Scientist: An arginine in a loop between helices stands out at this site on an XRE family transcriptional regulator from Methylobacterium. We start with an antibody Fv against it.

Target: MAGQPATDVDVRIGGRISAARIRARLTQRTVAAEIGVTAAQLQKYEKGTNRISGVALSIIAKLTGAPIASFFDVPETPAPLTARQTVDRAREHLLQAADLYVEARLVAGDVDSPRTLALVSEAA

Starting Fv: VH: QVQLVQSGSELKKPGASVKVSCKASEYTFTEDGINWVKQAPGQGFEWMGWIDAYAGEPTYAQGFTGRFVFSLDTSVSTAYLQISSLKAEDTATYYCANQDEVYLAYWGQGTTVTVSS VL: DVVMTQTPPSLPVNPGEPASISCRSSQSLDPDSPFQYLHWYLQKPGQSPQLLIYKVSNRFSGVPDRFSGSGSGTDFTLKISWVEAEDVGVYFCSQTIQGTETFGGGTKLEIK

Predicted complex (target, then binder):
């Protein structure tokens, strides 16, 4: 849906993209060309005004040498939960992270990893 | 071909400021990174940092985070290095260089700044 | 930062003879990333630097084919298969593996 406002999550991910690009000495122009967008569109991703796709993010991770997971938040410490609620919340986050990780690895051509396949199997 | 033309050499006293310009002759200025490199007399090179011409945000090497400012005027395809509170150790030739990927493809002719009392 | 150690510091050579310049990095420059991170520059007397070799072994446009680069890991070499008078100057390697750039100390090539 075009025009949806950015979230705080998108802003944080965008900031990490920018930092990784700068550490790699890459211009916005160079990275934008590699992911098939304009420099203006990449700047929107870096400012968090548009949400980046997993495909584009995996290419950026490869270009910059940054681990794909480094672009995402770690789970926050929640308000006190029961032990079961804590375990259930943690499992949910791990499954979500595994789904994104598998998507990024498939784009990178790393689909044969036993660890990746195990994560997908466990999510079922 | 990218051609970078720098402003003329400067003679300055300690405590003064200097602003070195670096004008690109090609459309690609707004598409590349501009790097600044210091060469003290009779010595090798120190990379001072760079600025993404499109993003406009400078990055400074350690040791160049205080008195050194990179800026751009994209309307005239020009990058600037400003050095404030000049010291004798700032005596050097300063180069701008156009970055292609991660290497410095094209260099300006250099601007010699001499700081003496 | 990655320290680049360049040898020899001075290299007198007769015209027509080969020359070899070594550059060693304090960290491996082998790519787990898409960029190979070692480059060679020449500063002729009274001139600004010019790029010779980028990404270990790629000759920049207009560089004669008597110049070649090789190496991997921490050890890199620039070779001139035969030296001409126009090759006089100071040769520098540089690395960019972590976004910062550091240069070797230089090798002054002179005609004997």

What surrounds that arginine?

Colleague: That is Arg25. It packs against H:Trp47 and H:Trp50, hydrogen-bonds to H:Asn35 and H:Gln99, and forms a salt bridge with L:Glu101. H: and L: mark the heavy and light chains, each numbered sequentially, and unprefixed residues are the target's. All structures and binding effects here are predicted, not measured.

Scientist: Does H:G33T with H:V102Q leave binding intact?

Colleague: No, predicted binding suffers badly. In the starting design, H:Gly33 in CDR-H1 grazes Thr27, and H:Val102 in CDR-H3 packs against Arg25. The mutant has no reliable pose. Added bulk at the glycine or polarity at the valine could be responsible.

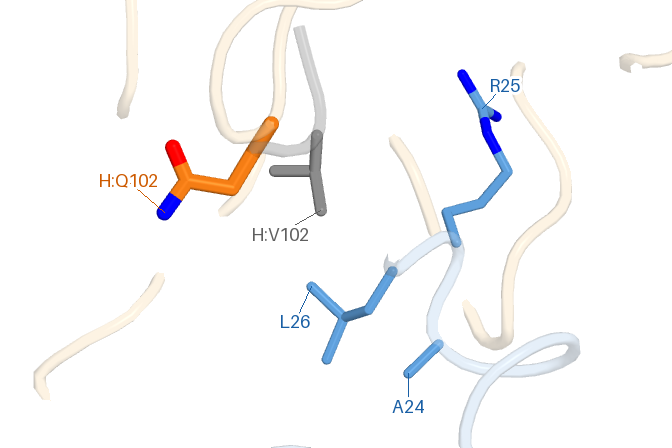
H:V102Q overlaid on the earlier pose near Ala24, Arg25 and Leu26, with the old side chain gray, the new one orange and the target blue. The close-ups each come from a single predicted structure, whose polar contacts are dashed; the text counts only contacts that most of the models share.

Scientist: How do H:E57V and L:D32N alter the interaction?

Colleague: They enhance it in the prediction, making this mutant the incumbent. In CDR-H2, H:Val57 packs against Ile22, which the glutamate only brushed, and a hydrophobic partner plausibly suits isoleucine better. Neither residue at L:32 makes steady contact. The pose also shifts: H:Asp32 gains a salt bridge to Arg29, and H:Asp52 trades Thr27 and Gln28 for Ile22. Neither mutation can take sole credit.

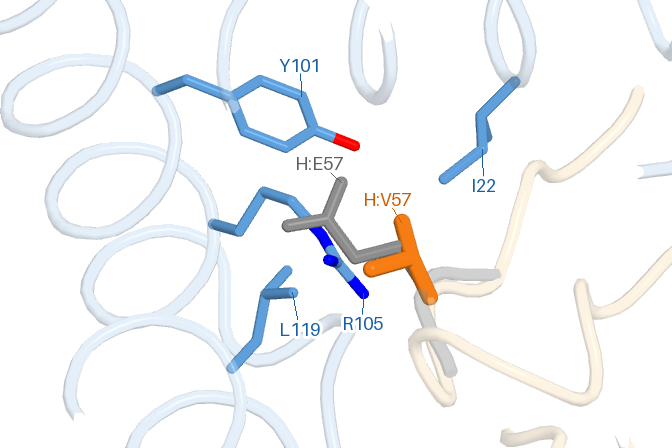
H:E57V beside Ile22, with the old binder overlaid on the new pose.

Scientist: Is H:D32G better, worse or a tie?

Colleague: Better, as modelled, so it is carried forward. Yet that new salt bridge disappears, the glycine hardly reaches Thr27, and L:Phe35 loses Leu26 and Leu63. The contacts don't explain the gain. Perhaps glycine lets CDR-H1 settle more comfortably.

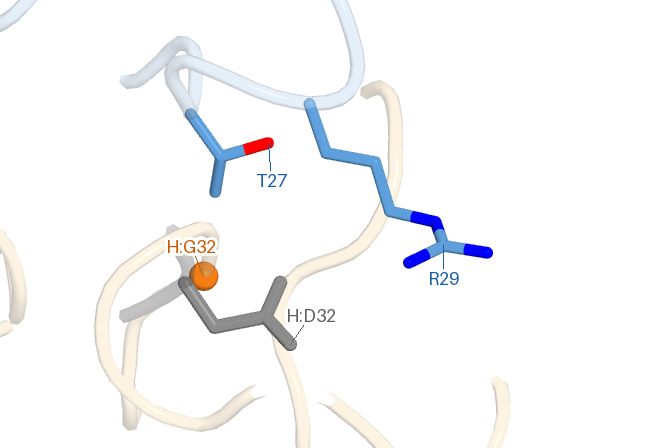
H:D32G with Thr27 and Arg29.

Scientist: What's the effect of H:E101Y with H:L104P?

Colleague: Neutral, by prediction, so the incumbent stays. Tyrosine keeps the glutamate's packing and backbone hydrogen bond with Thr30, and a backbone bond needs no particular side chain. Proline, like leucine, only skims Arg25. The light-chain contacts around Leu63 rearrange without net benefit.

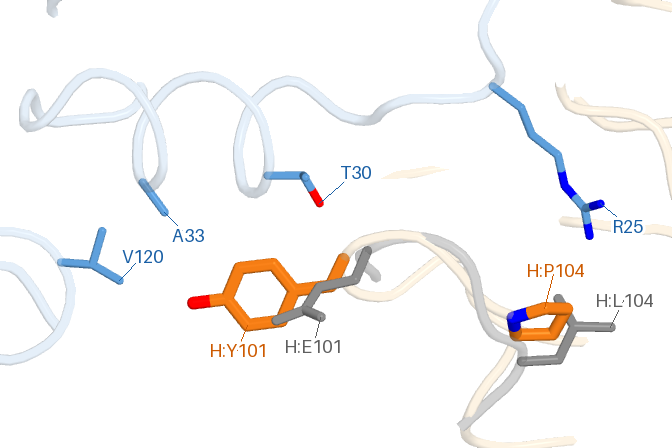
H:E101Y and H:L104P near Thr30 and Arg25, with the old binder overlaid on the new pose.

Scientist: Does binding hold up with H:E31G and L:T96Y?

Colleague: No, it is predicted to weaken. Glycine keeps backbone bonding to Arg29 and adds it to Gln28, but loses the glutamate's salt bridge to Arg29 and packing on Ala39. In CDR-L3, tyrosine packs against Arg25, which threonine scarcely met, and bonds to the backbone of Ala24 and Arg25. The lost charge pair may outweigh these gains, though neither mutation is isolated.

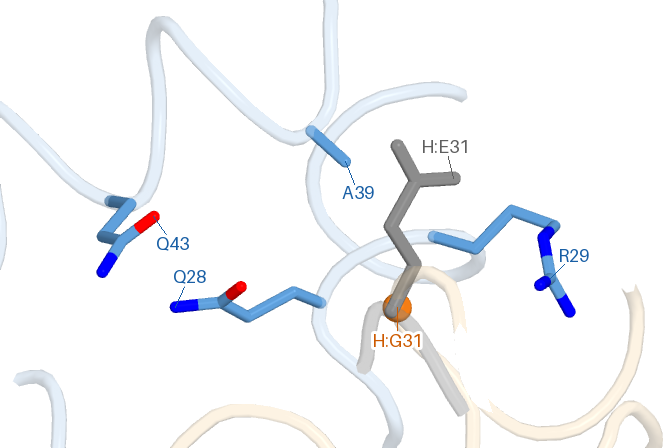
H:E31G with Gln28, Arg29 and Ala39.

Scientist: What do H:W50Y and H:V57L do to the interaction?

Colleague: They sharply diminish it in the model, and no credible pose emerges. The incumbent's H:Trp50 spans Ile22 and Arg25, with H:Val57 also against Ile22. Tyrosine's smaller ring may cover that surface poorly, or leucine may crowd it.

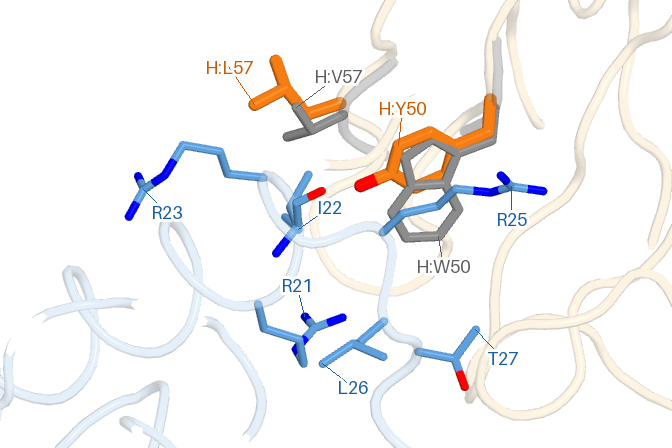
H:W50Y and H:V57L overlaid on the earlier pose near Ile22 and Arg25.

Scientist: Better, worse or tie for H:D52N with H:V102L?

Colleague: Much worse, by prediction, with no dependable pose. In the incumbent, H:Asp52 forms a salt bridge with Arg21 and packs on Ile22, while H:Val102 just grazes Leu26. Asparagine keeps the shape but drops the charge, a plausible cost, although the larger leucine could also interfere.

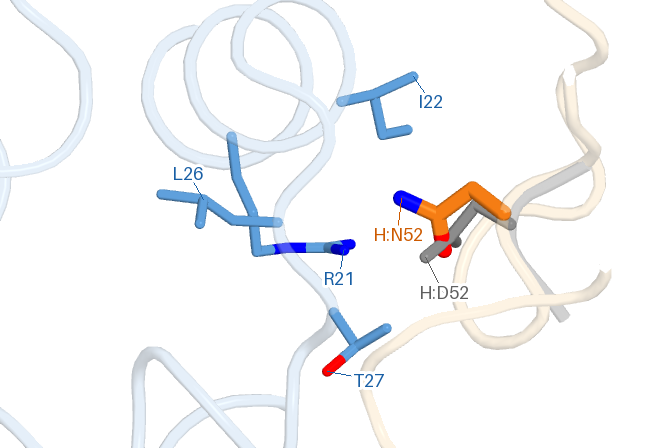
H:D52N overlaid on the earlier pose near Arg21 and Ile22.

Scientist: And the effect of H:Y54D with H:V57Y?

Colleague: Strongly negative, as computed. H:Tyr54 lies against Gln28, Gln43 and Lys47. Aspartate hydrogen-bonds to both glutamines, but loses Lys47 and sits near Glu46, where like charges probably repel. H:Tyr57 still packs on Ile22, while H:Glu31 loses its backbone bond to Arg29.

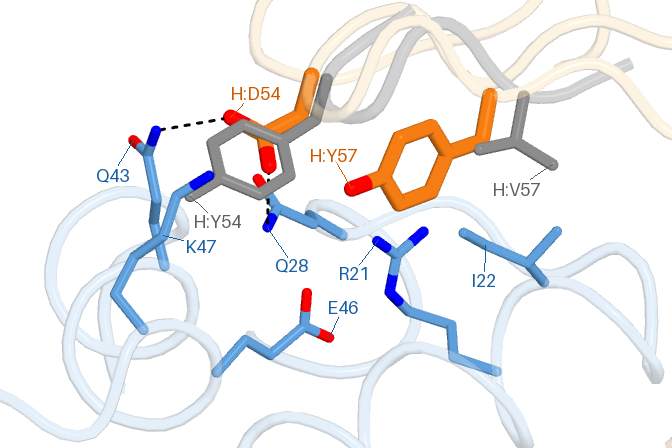
H:Y54D and H:V57Y with Ile22, Gln28, Gln43, Glu46 and Lys47.

Scientist: Do H:W50Y and L:Q98G leave binding intact?

Colleague: No, they are expected to impair it severely, and the pose is unresolved. L:Gln98 has only a glancing contact with Arg23, whereas H:Trp50 covers Ile22 and Arg25. Both mutants carrying H:W50Y fare badly, which suggests the broad indole ring matters, though each has a second mutation.

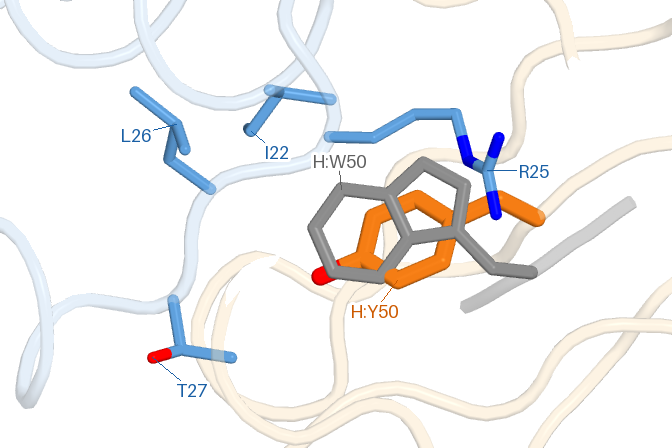
H:W50Y with Ile22, Arg25, Leu26 and Thr27.

Scientist: How does the interaction respond to H:G32V with H:G33S?

Colleague: It is greatly diminished in the prediction, with no trustworthy pose. Both glycines lie at the edge of contact with Thr27. Side chains here may crowd the target or restrict the loop's backbone, which would also fit the H:G33T mutant.

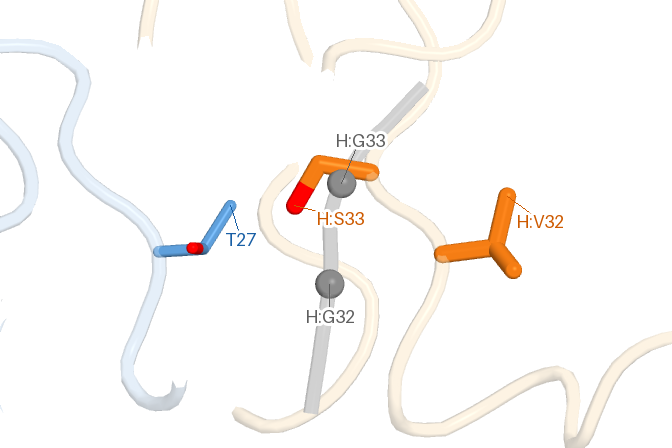
H:G32V and H:G33S beside Thr27.

Scientist: How would you tag H:A55S with H:E101S?

Colleague: Better, as predicted, and it becomes the incumbent. H:Ser55 only brushes Ile22, as alanine did. H:Ser101 gives up the glutamate's packing and backbone bond with Thr30, keeping just a faint touch. These contacts don't account for the improvement, and the two mutations can't be separated.

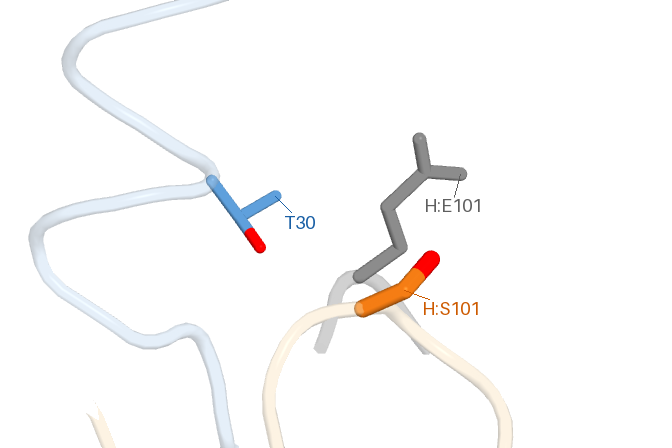
H:E101S beside Thr30.

Scientist: What about H:Y54F with L:N32D?

Colleague: Neutral, in the model, so the incumbent stands. Phenylalanine keeps the packing on Gln28 and Gln43 and also reaches Lys47, suggesting that the ring matters more than the hydroxyl. Restoring aspartate at L:32 creates no steady contact.

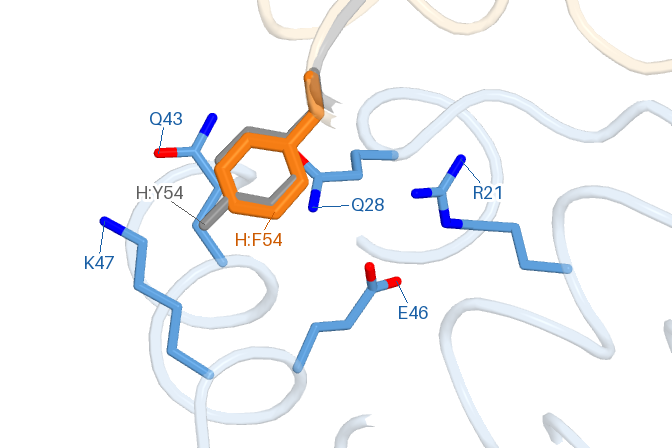
H:Y54F with Gln28, Gln43 and Lys47.

Scientist: Does binding survive H:Y54D with H:D100A?

Colleague: Predicted binding falls steeply. H:Asp54 packs on Gln28 and bonds to its backbone, but loses the tyrosine's contact with Gln43. In CDR-H3, H:Asp100 forms a salt bridge with Arg29 and a backbone bond to Thr30, and alanine keeps neither. Losing the ring, the charge pair or both could explain it.

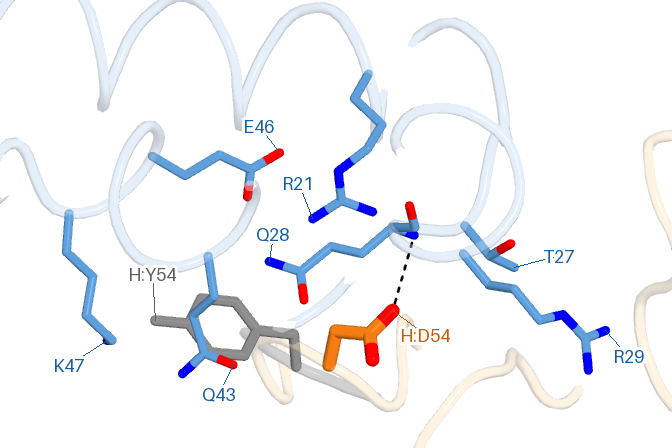
H:Y54D with Gln28, Gln43, Glu46 and Lys47.

Scientist: How do H:G32L and H:V102L change the interaction?

Colleague: They diminish it greatly, as modelled. H:Leu32 packs on Arg29 and H:Leu102 on Leu26, where the smaller residues scarcely touched the target, but H:Thr28 loses its backbone bond to Arg29. The extra bulk may push the loops out of place, so added packing need not help.

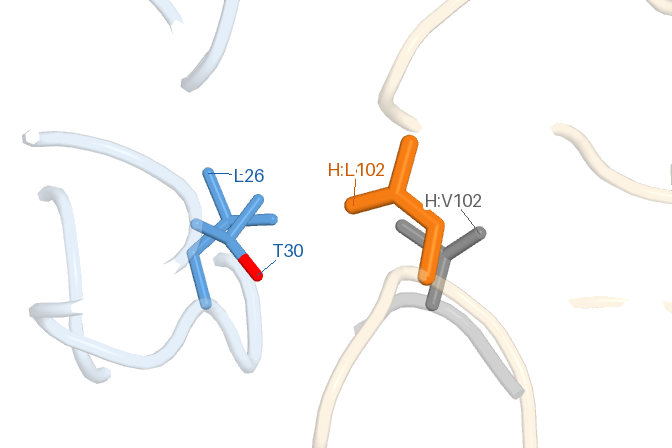
H:V102L with Leu26 and Thr30.

Scientist: Which design comes out best overall?

Colleague: The incumbent carrying H:D32G, H:A55S, H:E57V, H:E101S and L:D32N. It is predicted to bind far better than the start, with a confidently modelled interface.

Its sequence: VH: QVQLVQSGSELKKPGASVKVSCKASEYTFTEGGINWVKQAPGQGFEWMGWIDAYSGVPTYAQGFTGRFVFSLDTSVSTAYLQISSLKAEDTATYYCANQDSVYLAYWGQGTTVTVSS VL: DVVMTQTPPSLPVNPGEPASISCRSSQSLDPNSPFQYLHWYLQKPGQSPQLLIYKVSNRFSGVPDRFSGSGSGTDFTLKISWVEAEDVGVYFCSQTIQGTETFGGGTKLEIK

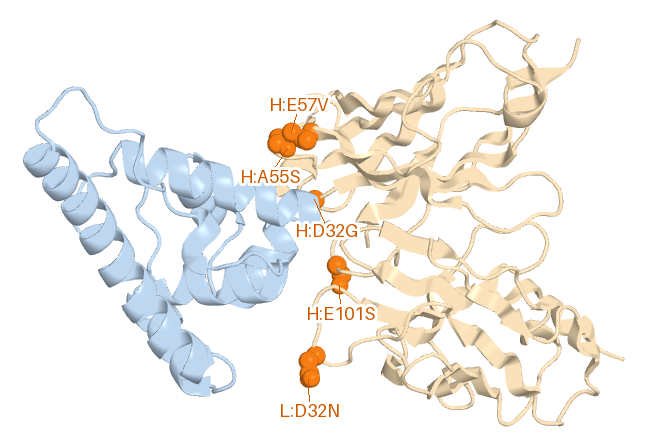
The whole final complex, with the target pale blue, the binder pale orange and side chains that differ from the start as orange spheres.

Scientist: So what does this target want from a binder?

Colleague: The predictions favor an acidic partner for each of three arginines: H:Asp52 for Arg21, L:Glu101 for Arg25, and H:Glu31 and H:Asp100 for Arg29. Arg25 is also enclosed by H:Trp47, H:Trp50 and hydrogen bonds from H:Asn35 and H:Gln99. They favor hydrophobic cover for Ile22 from H:Trp50 and H:Val57, and an aromatic ring at H:54 against Gln28 and Gln43. L:Pro34 and L:Phe35 pack around Leu63 and Thr64, while H:101 tolerates varied side chains.

They disfavor adding side chains to the glycines at H:32 and H:33, enlarging H:Val102, shrinking H:Trp50, placing aspartate at H:54 and removing those arginine partners. Only H:D32G appears alone, so the other preferences are inferred from paired mutations and modelled contacts.